The starting design is a nanobody modelled against the Nocardia DNA-directed RNA polymerase subunit beta, possibly a single domain of it. All three of its binding loops, the CDRs, meet the target.

Target sequence: MAGVASTDESCRNPRRRRRDPRHLGSRTATEGYRTVGIAFSSDTVITRCDFYRRCGLPAEIDPSGELITFRTGNIGAITVPSALAAQVRLHLRDRGIDGGPIISHLRSKRWTFVVIPGVPDQWQLEGELFRLNVSVAGAGAEIALPAPTPASAAVRCWVQGPAGRSWPSGATVIEALRSCRSKAAWVIE

Starting nanobody: EVQLLESGGGEVQPGGSLRLSCAASGFTFSSYDMSWYRQAPGKQREWVSTINYKGYAFYAESVKGRFTISRDNAKNTLYLQMSSLRAEDTAVYYCAKGKYANWRVFGGEDLYWGQGTLVTVKP

The two are predicted to dock like this:
């Protein structure tokens, strides 16, 4: 396990939906008792990038020095509208499948699933994904990760952090997504 | 540094055709979805067409059947073939790319834009 099932930078829910401190996203006194807090107080773009690399993400720091990215290849990315993505996450969980690392994009209201590549290459699928506002990143594409800077924190956070995860295939995510389709859940139709 | 340079605009009679080009550099062109947008005087910028990295094309209803988007990954160039042009197609046309691949949204923030090329369809 590349790290503890920690409270990596979690997405801010509406204040009312803040994570229960006793369970997930807890900032309990235990974090204050451990030297892990010192390691996280050294949570810089550099140390965060190293942490992601230990989790298996080929993370790099962008030219500005304030953002962290990785380039797809052996690792893929599928970006899904947040309402549908939340259904996909629950669908996978109900079947005992870990959804892997999941990034929330706060302004666009979409989630990115980090996946093992394997999405079927079919033209009818492409039309369906387009109408659902779902994007499958091409190989060699740059994917933004949450970084501990104001610029990143304003727009990206983890729904599920990268540590201690079993990553789904792209095909698994797409199948779950197709099972979860509902007109009522979509802005785009 | 990402650069997008549109060309091919001009004046045309109704029913005419034009082919727009967008020369792209500073990123791995073949890995990204690419889009065309347009902005008519006094209006907000609107989505016209997108071609995904695999070459599948999508169109706004107002241009479907008249416009064809394509890409040449060897030349890092995006194209828009416009046919059956109408007065309401008069606009500045922009080539666009998402800043990161997991930020692929229609009309969303964090797009790189070219400087645009003007298309004028005369009355």
């Amino acid at each position: 396990m590349a790290g503890v099932a920690s409270t990596d930078e979690s997405c801010r829910n509406p204040r009312r939906r803040r994570r229960d401190p006793r369970h997930l996203g807890s900032r309990t006194a235990t974090e204050g008792y451990r030297t892990v807090g010192i390691a996280f107080s050294s949570d810089t773009v550099i140390t965060r990038c190293d942490f992601y690399r230990r989790c298996g993400l080929p993370a790099e720091i962008d030219p500005s020095g304030e953002l962290i990215t990785f380039r797809t290849g052996n690792i893929g990315a599928i970006t899904v509208p947040s309402a549908l993505a939340a259904q996909v996450r629950l669908h996978l969980r109900d079947r005992g499948i870990d959804g892997g690392p999941i990034i929330s994009h706060l302004r666009s209201k979409r989630w990115t699933f980090v996946v093992i590549p394997g999405v079927p290459d079919q033209w009818q699928l492409e039309g369906e994904l387009f109408r659902l506002n779902v994007s499958v990143a091409g190989a060699g594409a740059e994917i933004a990760l949450p970084a501990p800077t104001p610029a990143s924190a304003a727009v990206r956070c983890w729904v599920q952090g990268p540590a201690g995860r079993s990553w789904p295939s792209g095909a698994t995510v797409i199948e779950a997504l197709r099972s979860c389709r509902s007109k009522a859940a979509w802005v785009i139709e | 540094e990402v650069q997008l340079l549109e060309s091919g605009g001009g004046e045309v009679q109704p029913g005419g055709s034009l082919r727009l080009s967008c020369a792209a550099s500073g990123f791995t062109f073949s890995s990204y979805d690419m889009s065309w947008y347009r902005q008519a005087p006094g209006k907000q910028r609107e989505w016209v067409s997108t071609i995904n990295y695999k070459g599948y094309a999508f169109y706004a209803e107002s241009v479907k059947g008249r416009f064809t988007i394509s890409r040449d990954n060897a030349k890092n160039t995006l194209y828009l073939q416009m046919s059956s042009l109408r007065a309401e197609d008069t606009a500045v046309y922009y080539c666009a790319k998402g800043k990161y691949a997991n930020w692929r949204v229609f009309g969303g923030e964090d797009l790189y834009w070219g400087q645009g090329t003007l298309v004028t369809v005369k009355p």

Numbering is sequential along each chain, not by an antibody scheme. CDR1 and part of CDR3 lie against the target strand G140–A144. CDR2 faces the helical patch bearing target W123, E126 and F130, while the far end of CDR3 reaches target R107. All structures and binding effects here are computed predictions, untested by experiment.

## Step 1: S31N

In CDR1, S31 hydrogen-bonds to the backbone of target A139 and rests against G140 and A141. What happens with the longer amide of S31N?

Result: The calculation strongly disfavors it, and the starting design remains the running best. The variant cannot be placed reliably, perhaps because asparagine fits poorly so near the target backbone.

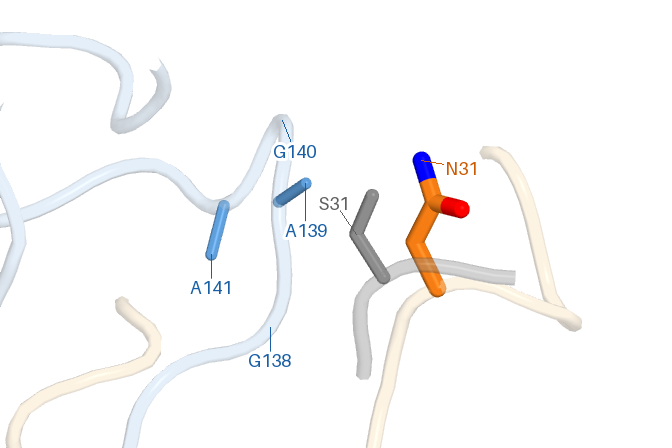
S31N beside target G138–A141, with the old side chain gray, the new one orange and target residues blue. In every panel, a dashed line is a polar contact in that particular model; a bond that most other predictions lack is treated as absent in the text.

## Step 2: Y56R+W103T

Y56 in CDR2 lies against target W123 and E126, and W103 in CDR3 touches target S108. How does Y56R+W103T fare?

Result: The pair is favored and becomes the running best. R56 contacts target W123 and hydrogen-bonds to its backbone, while T103 has no stable contact. The new bond may help, but neither substitution is tested alone.

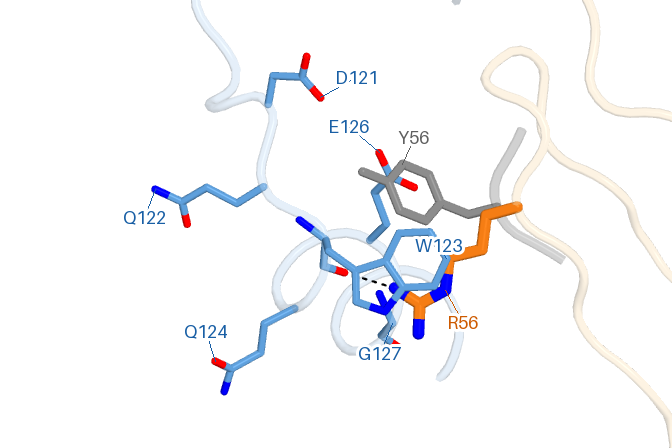
Y56R near target D121, W123 and E126.

## Step 3: F106W+E109D

In CDR3, F106 now grazes target E189, while E109 contacts target R107 and hydrogen-bonds to S108. What follows from F106W+E109D, a larger ring and a shorter acid?

Result: The calculation is essentially indifferent, so the running best stays. W106 meets target F130, but D109 only brushes target R107. A gain and a loss may cancel.

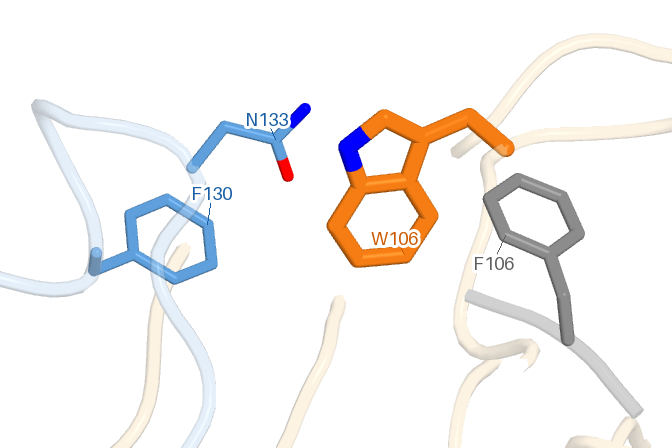
F106W near target F130 and N133, with the old binder overlaid on the new pose.

## Step 4: R56L

Binder R56 touches target W123 and bonds to its backbone. What does the hydrophobic R56L do?

Result: It is strongly disfavored and dropped. Leucine contacts target E126 instead. Its side chain cannot donate a hydrogen bond, which probably accounts for part of the loss.

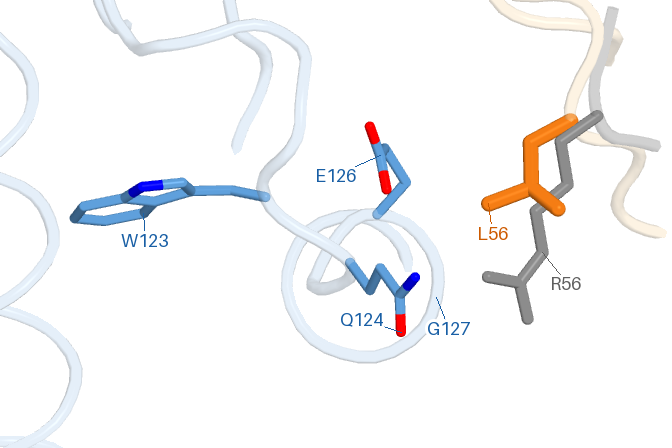
R56L among target W123, Q124, E126 and G127.

## Step 5: N52Y

N52 in CDR2 hydrogen-bonds to target E126. How does the aromatic N52Y compare?

Result: Neither is clearly favored, and N52 stays. Y52 reaches target F130, while binder Y53 loses target A137 and binder K54 loses its salt bridge to target E126. The new ring contact may offset these losses.

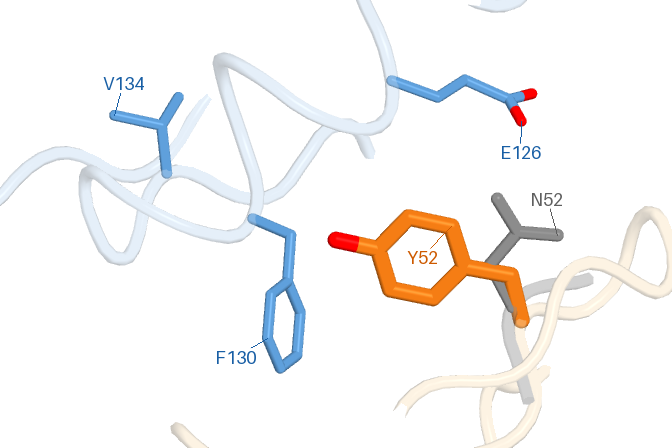
N52Y with target E126, F130 and V134.

## Step 6: S31V+Y53F

Binder S31 bonds to the backbone of target A139, and Y53 in CDR2 covers target A137 and G138. What if S31V+Y53F removes both hydroxyls?

Result: The calculation rates it about level, and the running best holds. V31 retains only target A141 and F53 only target G138. Binder Y100 gains contact with target I143, possibly compensating.

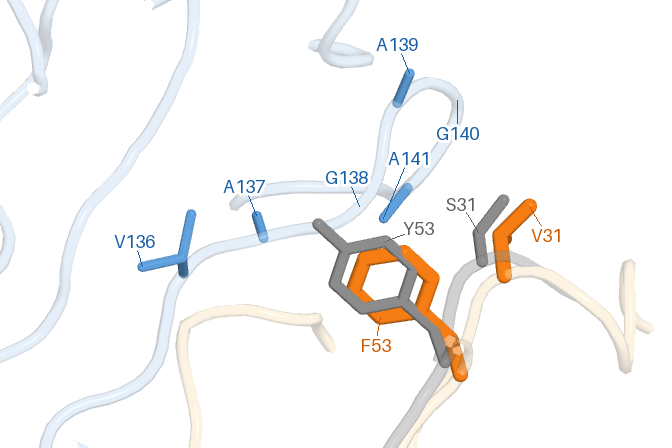
S31V+Y53F along target V136–A141.

## Step 7: Y53L+R104F

Binder Y53 sits against target A137 and G138. R104 in CDR3 hydrogen-bonds to target N133, touches E189 and lies near the like-charged R110. What comes of Y53L+R104F?

Result: The calculation heavily disfavors the pair, which is set aside. No dependable binding arrangement emerges, so contacts cannot show which substitution is responsible.

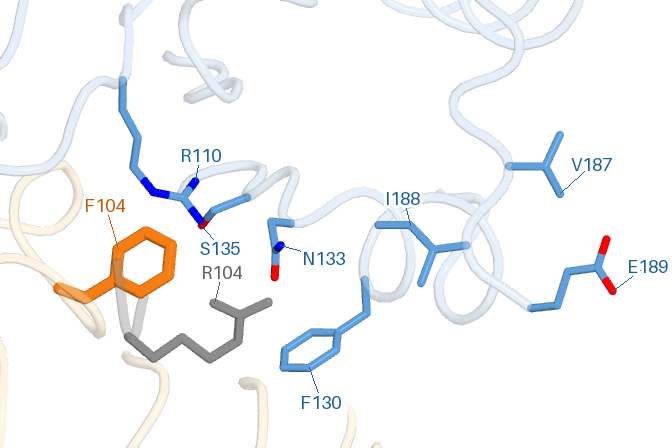
R104F near target R110, F130, N133 and E189.

## Step 8: R56V+V105L

Binder R56 engages target W123, while V105 in CDR3 skims target R110 and S135. Where does R56V+V105L lead?

Result: It is disfavored and not kept. V56 touches target E126, and L105 has no lasting partner. Binder N52 loses its bond to target E126, and binder K54 its salt bridge to target D121. A disturbed polar network is a plausible cause, though the substitutions are not separated.

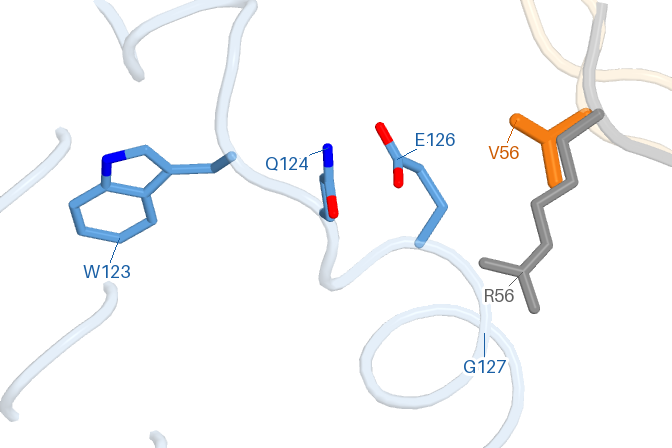
R56V beside target W123, Q124, E126 and G127.

## Step 9: F58Y

F58 in CDR2 leans on target G127 and F130. What difference does the hydroxyl of F58Y make?

Result: The calculation disfavors it, so F58 remains. Y58 keeps target F130 and bonds to the backbone of E126, and binder R104 is no longer close to target R110. These seemingly helpful changes do not explain the outcome.

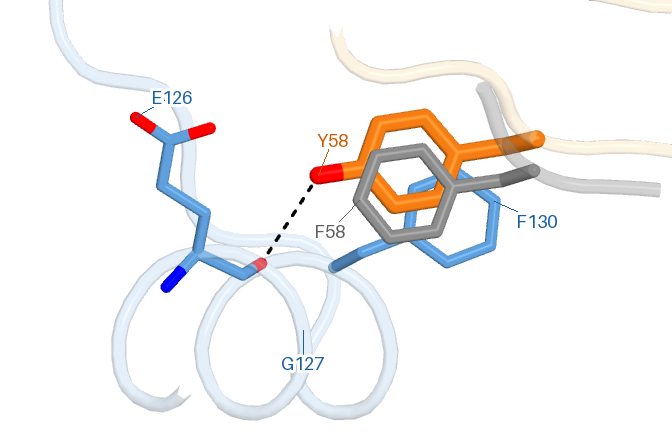
F58Y with target E126, G127 and F130.

## Step 10: Y32H

Y32 in CDR1 touches target A141 and hydrogen-bonds to the backbone of E142. How does the smaller ring of Y32H fare?

Result: It is disfavored, and Y32 stays. H32 makes no consistent contact, probably for lack of reach. Binder S31 loses target G140 and binder N52 its bond to target E126. Binder R56 gains a salt bridge to target E126 and binder F106 meets target N133, apparently without making up the difference.

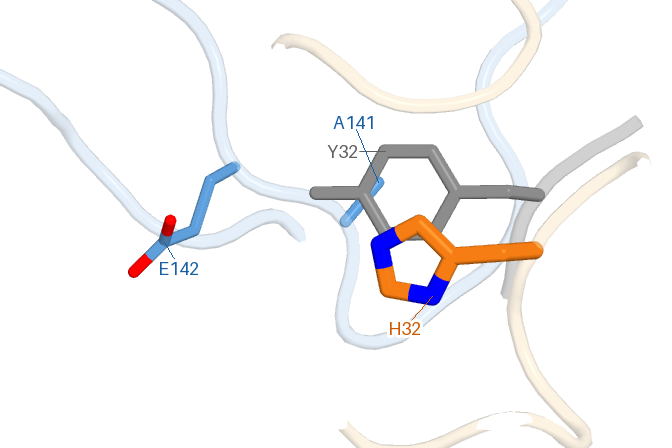
Y32H beside target A141 and E142.

## Step 11: Y53H

Binder Y53 rests on the target loop at A137 and G138. How does the smaller ring of Y53H fare?

Result: The calculation favors it, and H53 joins the running best. Histidine touches only target G138. A compact polar ring may suit this loop, but the contacts alone do not explain the gain.

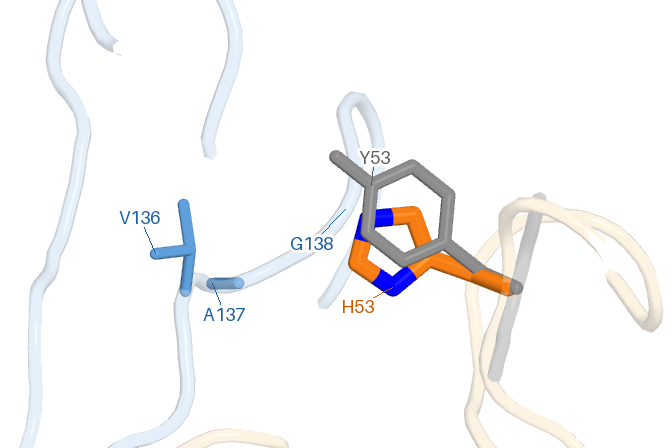
Y53H beside target V136, A137 and G138.

## Step 12: S31G+Y32K

Binder S31 and Y32 bond to the target backbone at A139 and E142, respectively. What happens with the more flexible S31G+Y32K?

Result: Strongly disfavored, the pair is discarded. Neither new residue holds a contact, binder H53 loses target G138, and binder F106 loses a contact it had with target F130. Releasing CDR1 probably unsettles the other loops.

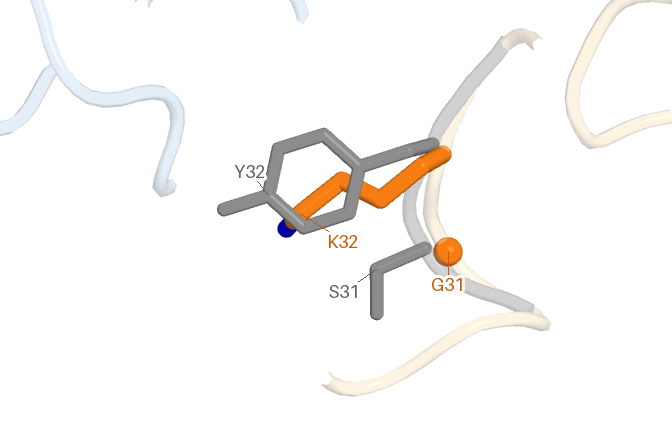
S31G+Y32K with the old binder overlaid on the new pose and no target residue near enough to draw.

## Step 13: R104Q

Binder R104 now lies against target R110. What is the effect of the neutral R104Q?

Result: It is favored and carried into the running best. Q104 only brushes target S108 and R110, so the benefit likely comes from relieving repulsion between positive charges.

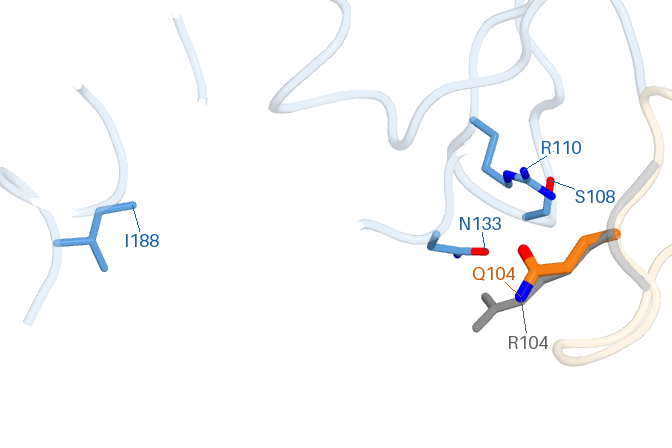
R104Q near target S108, R110, N133 and I188.

## Step 14: R56I

Binder R56 still touches target W123 and bonds to its backbone. How does the branched R56I compare?

Result: The calculation disfavors it, leaving R56 in place. I56 contacts target E126, which loses its bond with binder N52. As with leucine and valine, a hydrocarbon seems a poor neighbor for this acid.

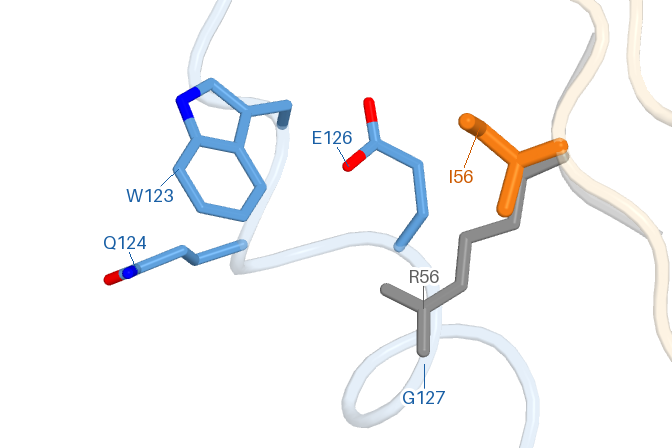
R56I among target W123, Q124, E126 and G127.

## Step 15: Q104Y

Binder Q104 lightly touches target S108 and R110. What does the broad ring of Q104Y bring?

Result: It is strongly disfavored, and Q104 stays. The nanobody has no reliable placement, as in the variant containing F104, suggesting that aromatic bulk fits badly here.

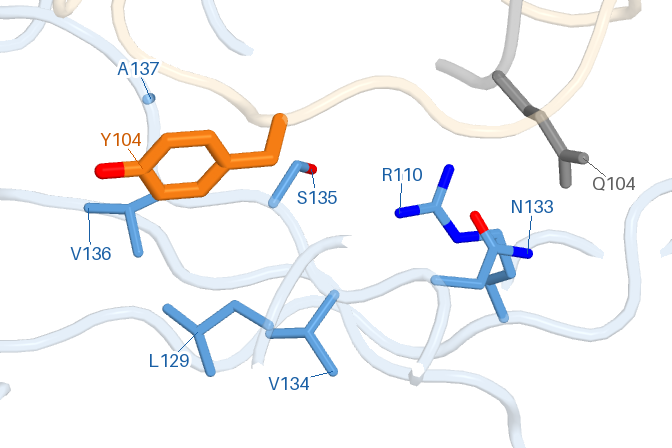
Q104Y overlaid on the earlier design's pose, near target R110, L129 and N133–A137.

## What this target wants

The overall best carries Y53H+Y56R+W103T+R104Q. The calculation strongly favors it over the start and models its interface with confidence.

Final nanobody: EVQLLESGGGEVQPGGSLRLSCAASGFTFSSYDMSWYRQAPGKQREWVSTINHKGRAFYAESVKGRFTISRDNAKNTLYLQMSSLRAEDTAVYYCAKGKYANTQVFGGEDLYWGQGTLVTVKP

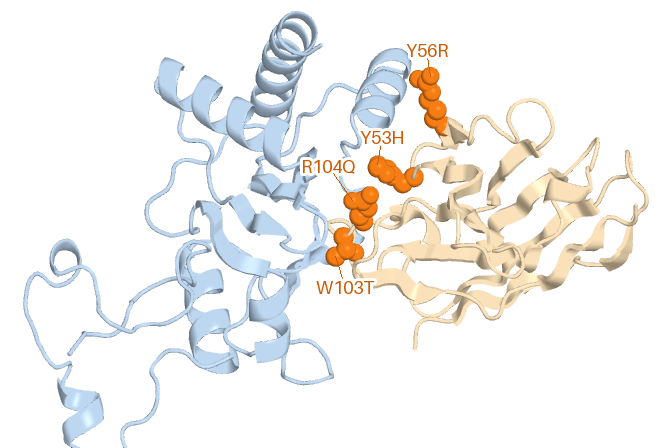
The final complex, with the target pale blue, the binder pale orange and side chains differing from the start as orange spheres.

Along target A139–A144, the predictions favor a small serine at binder position 31 and a tyrosine at 32, both bonding to backbone. Binder Y100, A101 and N102 also hold this stretch, though they are never varied.

At the helical patch, they favor a long hydrogen-bond donor, arginine, at binder 56 and phenylalanine at 58, which shares target F130 with framework W47. Binder N52 and K54 supply polar and positive partners for the target's acids. Elsewhere, histidine is preferred at binder 53 and neutral glutamine at 104, while binder E109 reaches target R107 and S108.

The predictions argue against asparagine at binder 31, giving up the tyrosine at 32, aliphatic side chains at 56, an added hydroxyl at 58, and positive charge or aromatic bulk at 104.